# Designing a minibinder against a DinB family protein

The target was a DinB family protein from an Anaerolineales bacterium.

Target sequence: MSTPLVEIRQALMVSQAEFLALLARFQPETLHQQIDNEPWTPAVILLHMCEAREHYTADVGRLLASDFKARVGRATDDPQRMTEIAAAATGVATAEQIEGRLRDSFARMMRVLDGVQEADLDRPVTLARPGFEDLRLAGFIGRFLVGHHQMHVNQLTALTD

Starting binder sequence: MLEELRRRYPGHTVTVIGKEIMPQNPNLVAVFIRAKNDEEQHLYILIIDIKTGDQKLIEVTDR

Predicted complex (target, then binder):
């Protein structure tokens, strides 16, 4: 029987493989085109996913470094979030640059998760936004890394089919 | 574009909440816009090419 941390790491590895496979399916010209009714291009989706991964990875790092005293999370109008989405939408990132960021952000995320112990998963997390009473580290990782990855895999998959 | 968003969201307050010159292309300016009422919020990025006047409006989802 696998442990919760093993399950978390496996889910993230599956999603990473899916992102890399999906990226390879877009031609350079379609990477920056709006497809169907999706407001975001494939490039914007992928770059936002990388930026969000980086942000929530840093949040886990801050929780570990602060003995879970740090307040983490962000609002949807966070200035860095808005700026990074805008930069992604300029249409200049290459598939090679996107792949590089996928790999670099994943490696950093996995290194930070190496510092998480099974007992940490039950520790409380304070979010900077309402609606997450009784959130524990397992729930934070589950929602803002694992679930967030899966949602964007599904979003991109819909654009390839 | 701002007037179009006001027409789209007539019960909302539509405001500019920020703007940035894009680092890799100084001809591109991103304007961050929020349409908000007591129940909901909608976020947009308007990218303007200041040399051509071309504009692109991007909805920012909560994902």

All structures and binding outcomes described here were predicted by computation, and none was measured in a laboratory.

## The third strand and the C-terminal loop

For binder Leu43 to Gln with Glu59 to Met, predicted binding was lower. Leu43, on the third strand, had rested against the target's Thr76, Asp77 and Met82. Gln stayed there and hydrogen-bonded to Thr76, while Met59 kept the backbone bond to target Trp40 and added contact with Pro39. A polar amide may have been a poor neighbour for Met82, though either substitution could have been responsible.

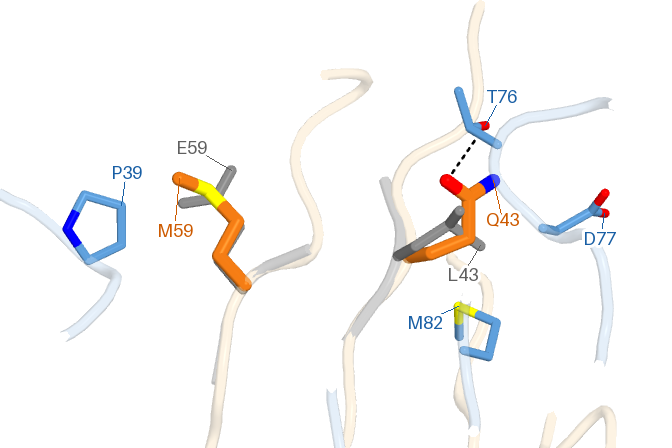
Binder Leu43 to Gln and Glu59 to Met near target Pro39, Thr76, Asp77 and Met82, with old side chains gray, new ones orange and target residues blue. Dashes in these pictures mark polar contacts in a single prediction; a bond that most other predictions lack is treated as absent in the text.

The second trial tested binder Gln24 to Leu with Val60 to Leu, which greatly worsened predicted binding. Position 24 lost its faint contact with target Val92. In the C-terminal loop, Leu60 reached beyond the target's Met82 to Trp40 and Ile85, but binder Leu43 lost Met82. The larger side chain may have disturbed its neighbour's fit.

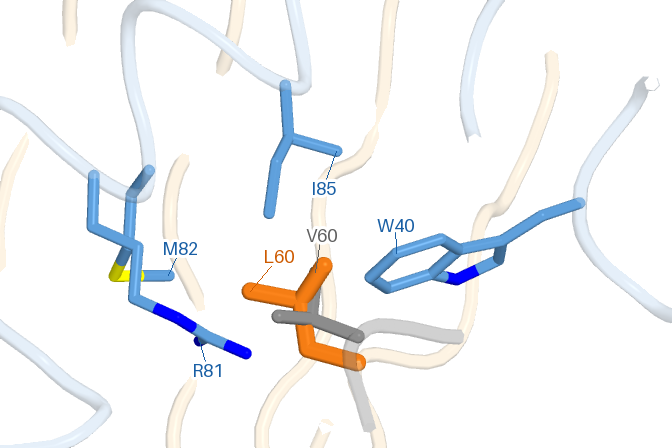
Binder Val60 to Leu beside target Trp40, Arg81, Met82 and Ile85.

Binder Val60 to Ile with Arg63 to Glu was compared with the parent sequence, and the computed outcome was negative for binding. The terminal Arg63 had formed a salt bridge with target Glu38 and backbone hydrogen bonds to His48, Arg81 and His148. Glu paired instead with the target's Arg74 and Arg81. Ile60 still touched target Met82, but binder Leu43 again lost it, and binder Phe32 lost target Thr83.

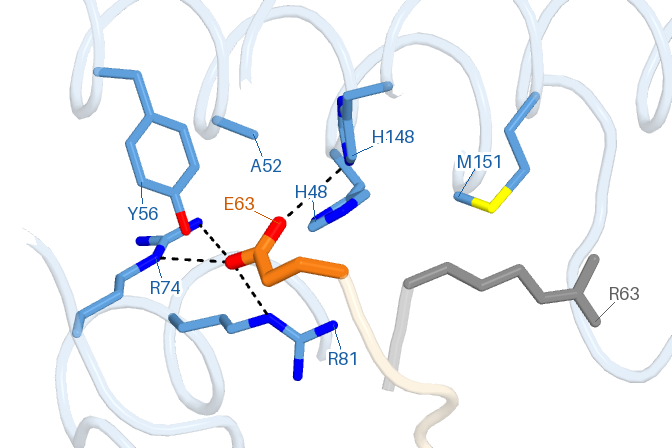
Binder Arg63 to Glu among target His48, Tyr56, Arg74, Arg81 and His148.

## The second strand and the flanking loops

In the variant with binder Phe32 to Gln and Asp62 to Asn, predicted recognition of the target was poorer. Phe32, on the second strand, had lain against target Met82 and Thr83. Gln kept Met82 and hydrogen-bonded to Thr83, but offered less nonpolar surface. Asn62 only grazed target Thr76, which Asp had contacted, and the backbone bond to target Arg81 shifted from binder Thr61 to Val60. Either the missing ring or the shifted loop could explain the decline.

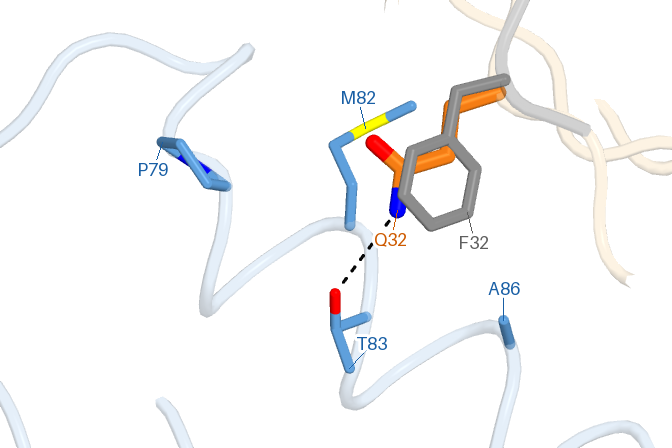
Binder Phe32 to Gln beside target Pro79, Met82, Thr83 and Ala86.

For binder Met22 to Asn with Val60 to Leu, modelled binding was much lower. Loop residue Met22 had covered target Ala86 and Thr90, whereas Asn only hydrogen-bonded to Thr90. Leu60 reached target Ile85, but binder Leu43 lost Met82 once more, and the salt bridge from binder Arg34 to target Asp77 disappeared. A second large decline with Leu60 cast suspicion on that residue.

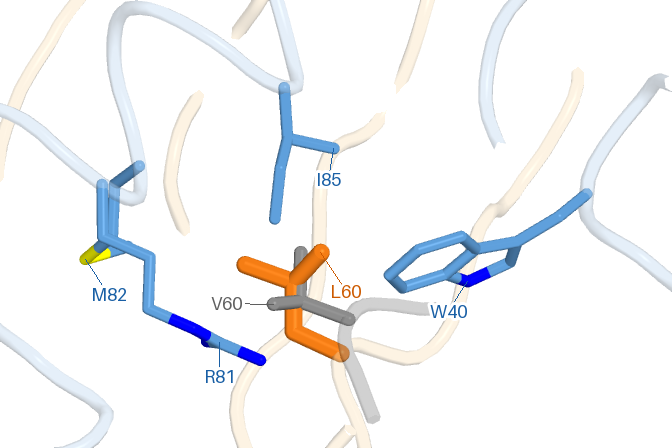
Binder Val60 to Leu with target Trp40, Arg81, Met82 and Ile85.

## The C-terminus and the fourth strand

Next came binder Val60 to Ile with Arg63 to Thr, which worsened predicted binding. Thr63 preserved the backbone bonds to target His48, Arg81 and His148, although it gave up the Glu38 salt bridge and the His152 contact. Ile60 stayed on target Met82 while binder Leu43 came away from it, as had happened with every enlargement of position 60 so far.

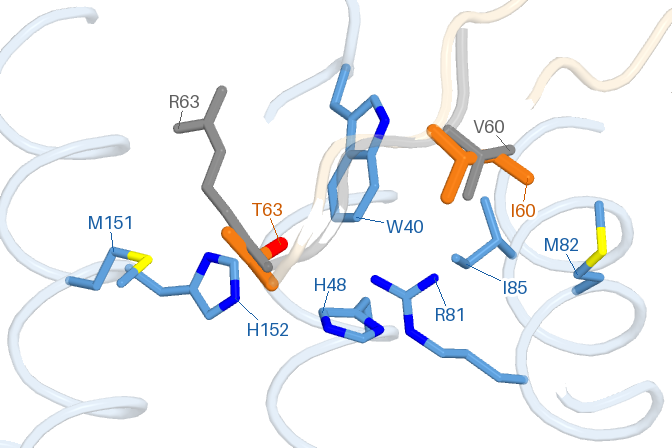
Binder Arg63 to Thr and Val60 to Ile near target Trp40, His48, Arg81, Met82 and Met151.

Binder Lys56 to Phe with Arg63 to His gave a computed outcome that was about flat against the parent sequence. On the fourth strand, Phe could not replace the lysine's hydrogen bond to the backbone of target Ala89. His63 kept only the contact with target Met151. That these polar interactions could go at little apparent cost suggested that neither original side chain was essential.

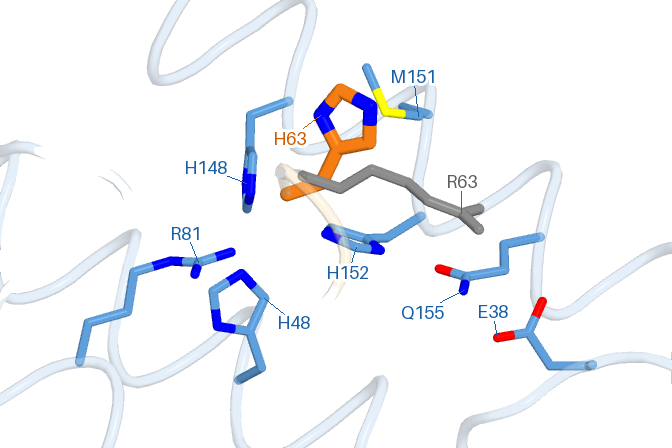
Binder Arg63 to His among target Glu38, His48, Arg81, His148, Met151 and His152.

## Along the target helix to Thr90

In the variant with binder Gln24 to Met and Lys56 to Arg, predicted recognition was essentially unchanged. Met24 spread across target Ala87, Thr90 and Val92, where Gln had only brushed Val92. Arg56, another long hydrogen-bond donor, kept the bond to the backbone of target Ala89. The extra nonpolar coverage brought no evident gain, and the parent sequence stood.

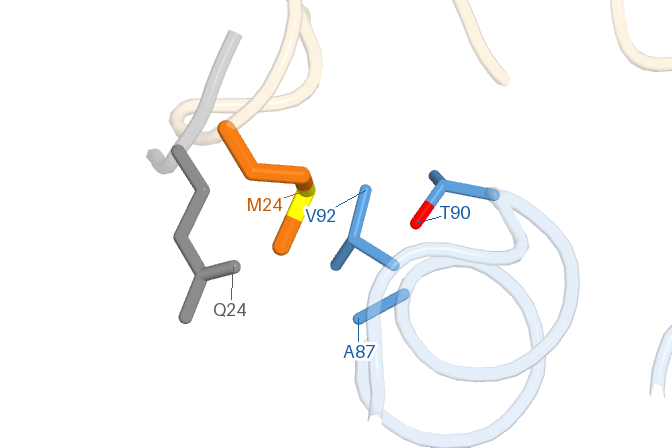
Binder Gln24 to Met beside target Ala87, Thr90 and Val92.

For binder Ile17 to Met with Ala30 to Gly, predicted binding was far lower. The original residues, on the first and second strands, had made only glancing contact with target Asp77 and Ala86, respectively. The variant could not be placed reliably on the target, so contacts offered no explanation. Replacing a beta-branched residue and introducing a flexible glycine might both have weakened the binder's sheet.

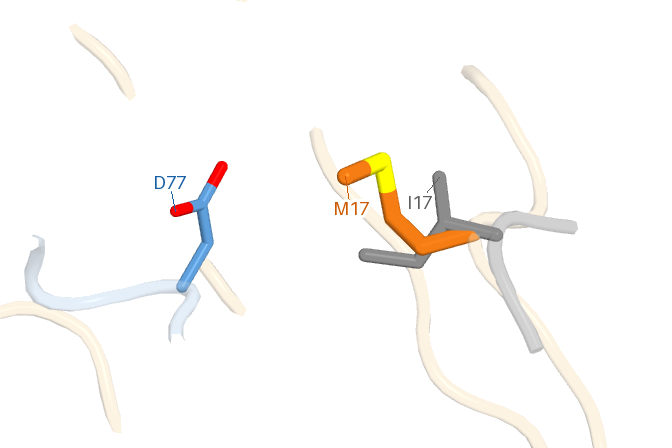
Binder Ile17 to Met near target Asp77.

The tenth trial paired binder Leu28 to Phe with Arg63 to Glu, which left modelled binding about where it was. Phe28 met target Thr90 as Leu had. Glu63 lost the arginine's salt bridge and backbone bonds and simply lay against target His148. Since Glu63 was tolerated here, Ile60 became the likelier cause of the decline in the third trial.

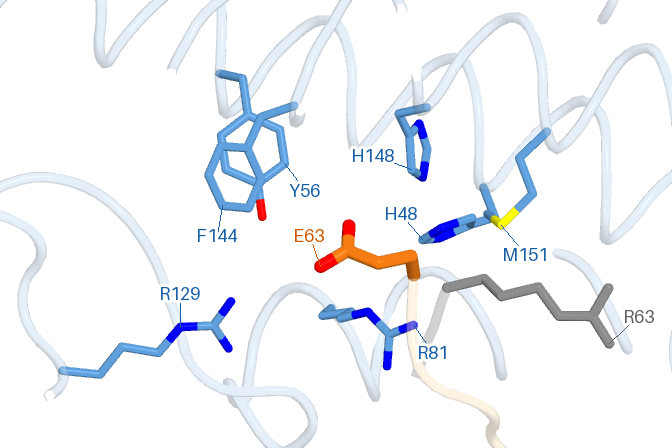
Binder Arg63 to Glu among target His48, Tyr56, Arg81, His148 and Met151.

Set against the parent sequence, binder Leu28 to Glu with Asp62 to Thr was computed to be unfavorable for binding. The charged Glu28 scarcely reached target Thr90, and Thr62 lost the contact with target Thr76. As with Asn62, the backbone bond to target Arg81 moved from binder Thr61 to Val60, hinting that Asp62 helped position the loop. The starting design was still the parent sequence.

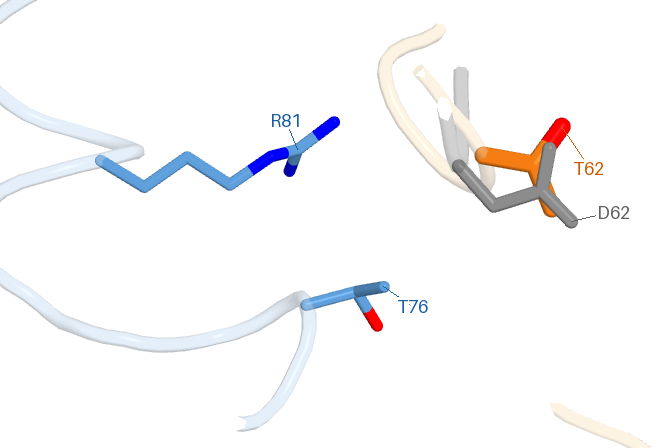
Binder Asp62 to Thr beside target Thr76 and Arg81.

In the variant with binder Gln24 to His and Lys56 to Gln, predicted recognition was better. His24 hydrogen-bonded to both the side chain and the backbone of target Thr90 and lay against Gly91, while Gln56 made no lasting contact. A ring that can form hydrogen bonds plausibly suited the exposed polar groups at this helix end better than Leu or Met had, although His24 was not tested alone. Both substitutions entered the parent sequence.

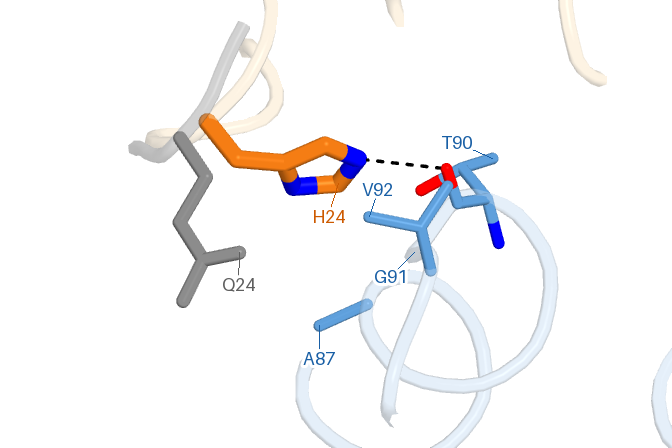
Binder Gln24 to His beside target Ala87, Thr90, Gly91 and Val92.

For binder Glu20 to Val with Asn37 to Arg, predicted binding was higher. The contacts did not explain this: Val20 touched target Thr83 more lightly than Glu had, position 37 had no persistent contact in either form, and binder Arg63 lost its backbone bond to target Arg81. Valine's preference for strands, or the less negative overall charge, may have helped. Both substitutions were carried forward.

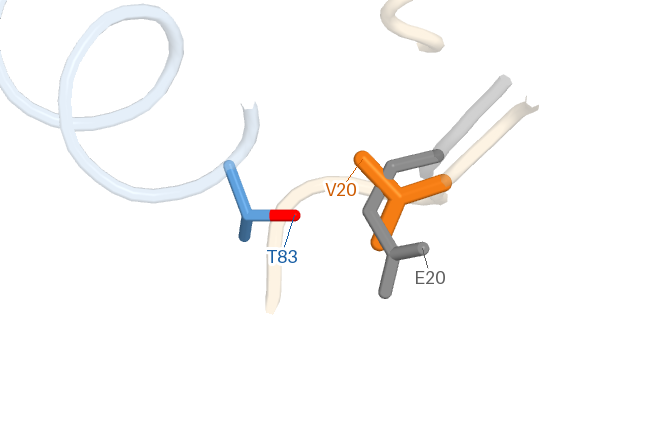
Binder Glu20 to Val near target Thr83.

## Around Thr76, Met82 and the histidines

Then came binder Leu43 to Phe with Val60 to Ile, which sharply worsened predicted binding. Both original side chains had touched target Met82, and neither replacement did. Phe43 kept only the target's Thr76 and Asp77, and Ile60 moved to Ile85. The salt bridge between binder Arg34 and target Asp77 was also lost. The added bulk probably prevented a close fit around Met82.

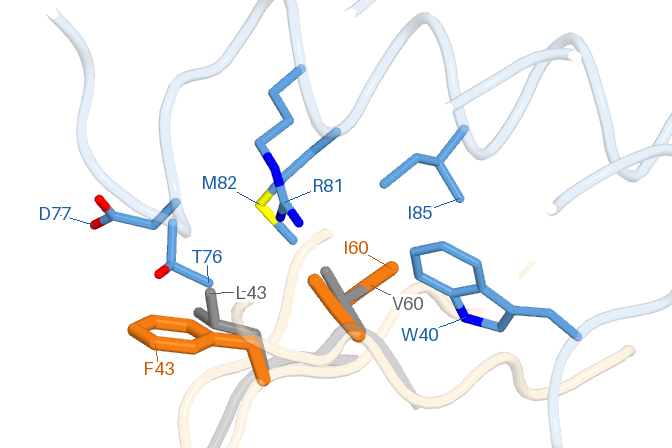
Binder Leu43 to Phe and Val60 to Ile near target Thr76, Asp77, Met82 and Ile85.

Binder Leu43 to Ile with Arg63 to Phe had a negative computed outcome relative to the parent sequence. Ile43 retained the leucine's partners, but binder Phe32 lost target Thr83. Phe63 lay against target Met151 and His152, and traded a backbone bond to His148 for one to Arg81. Given the earlier tolerance at position 63, the altered branching at position 43 was the likelier cause, though it was not isolated.

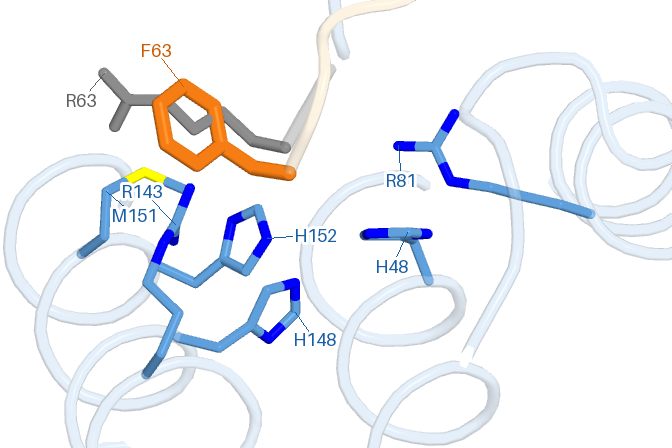
Binder Arg63 to Phe among target His48, Arg81, His148, Met151 and His152.

In the variant with binder Gln41 to His and Arg63 to Trp, modelled recognition held roughly steady. His41, on the third strand, preserved the hydrogen bond to target Thr76. Trp63 extended from target Met151 to His152 and Gln155, with the same exchange of backbone bonds as Phe63. Even a large aromatic ring seemed acceptable at the terminus, but the parent sequence was kept.

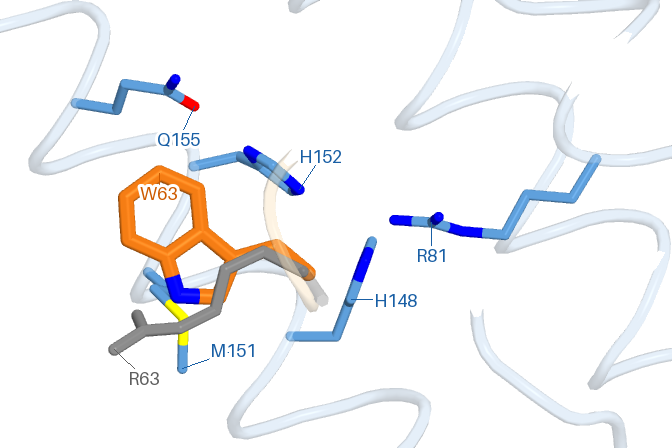
Binder Arg63 to Trp among target Arg81, His148, Met151, His152 and Gln155.

## Facing Ala86 and Ala89

For binder Met22 to Leu with Ile58 to Val, predicted binding was higher. Met22 had spanned target Ala86, Ala87 and Thr90, whereas Leu touched only Ala86. Val58, on the fourth strand, settled against target Ala89, which Ile had merely skimmed. Binder Pro23 and His24 gained contact with target Thr83 and Ala87, respectively, and binder Gln56 hydrogen-bonded to the Ala89 backbone. The more compact side chains may have let the binder sit closer to the helix, and both were kept.

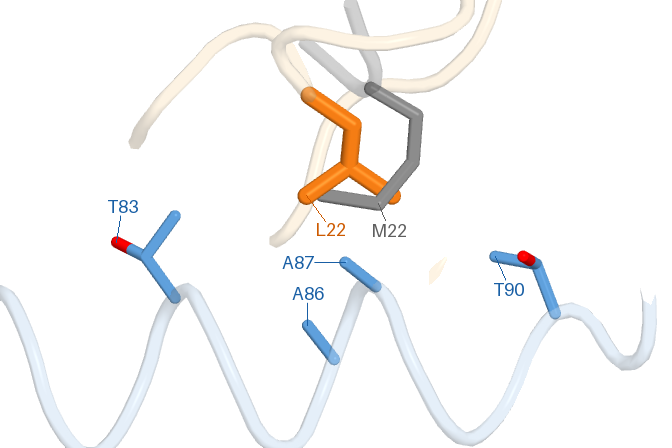
Binder Met22 to Leu beside target Thr83, Ala86, Ala87 and Thr90.

## What the target asked of a binder

The best design combined Glu20 to Val, Met22 to Leu, Gln24 to His, Asn37 to Arg, Lys56 to Gln and Ile58 to Val. It was predicted to bind far better than the starting design, with a confidently modelled interface.

Final binder sequence: MLEELRRRYPGHTVTVIGKVILPHNPNLVAVFIRAKRDEEQHLYILIIDIKTGDQQLVEVTDR

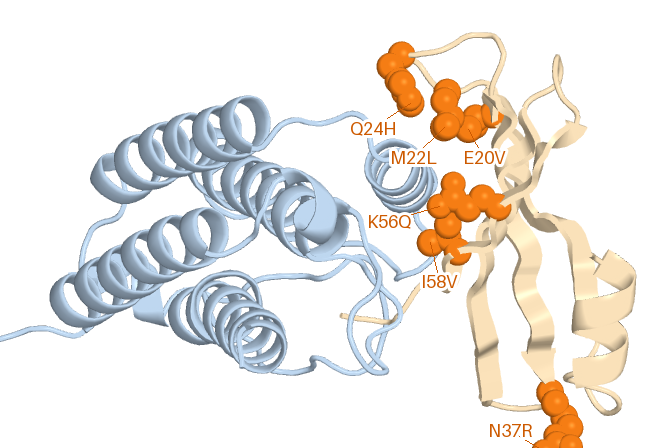
The final complex, with the target pale blue, the binder pale orange and side chains that differ from the start as orange spheres.

The predictions favored a close nonpolar fit along the target helix from Met82 to Thr90. Binder Phe32, Leu43, Ile45 and Val60 surrounded Met82. Binder Leu22 and Ile47 met target Ala86, Val58 met Ala89, and Leu28 met Thr90. Polar contacts bordered this patch, with binder His24 bonding to target Thr90, Arg34 pairing with Asp77, and the backbones of Glu59 and Thr61 bonding to Trp40 and Arg81. Binder position 63 accepted varied side chains, and position 56 also appeared permissive.

Because substitutions came in pairs, the cautions rested on inference. The clearest was to keep binder position 60 as small as valine, since every variant with Leu or Ile there fared worse in the predictions and lost the contact between binder position 43 and target Met82. The predictions also favored retaining binder Leu43, Asp62 and the strand residues Ile17 and Ala30, and avoiding polar replacements at binder positions 22, 28 and 32.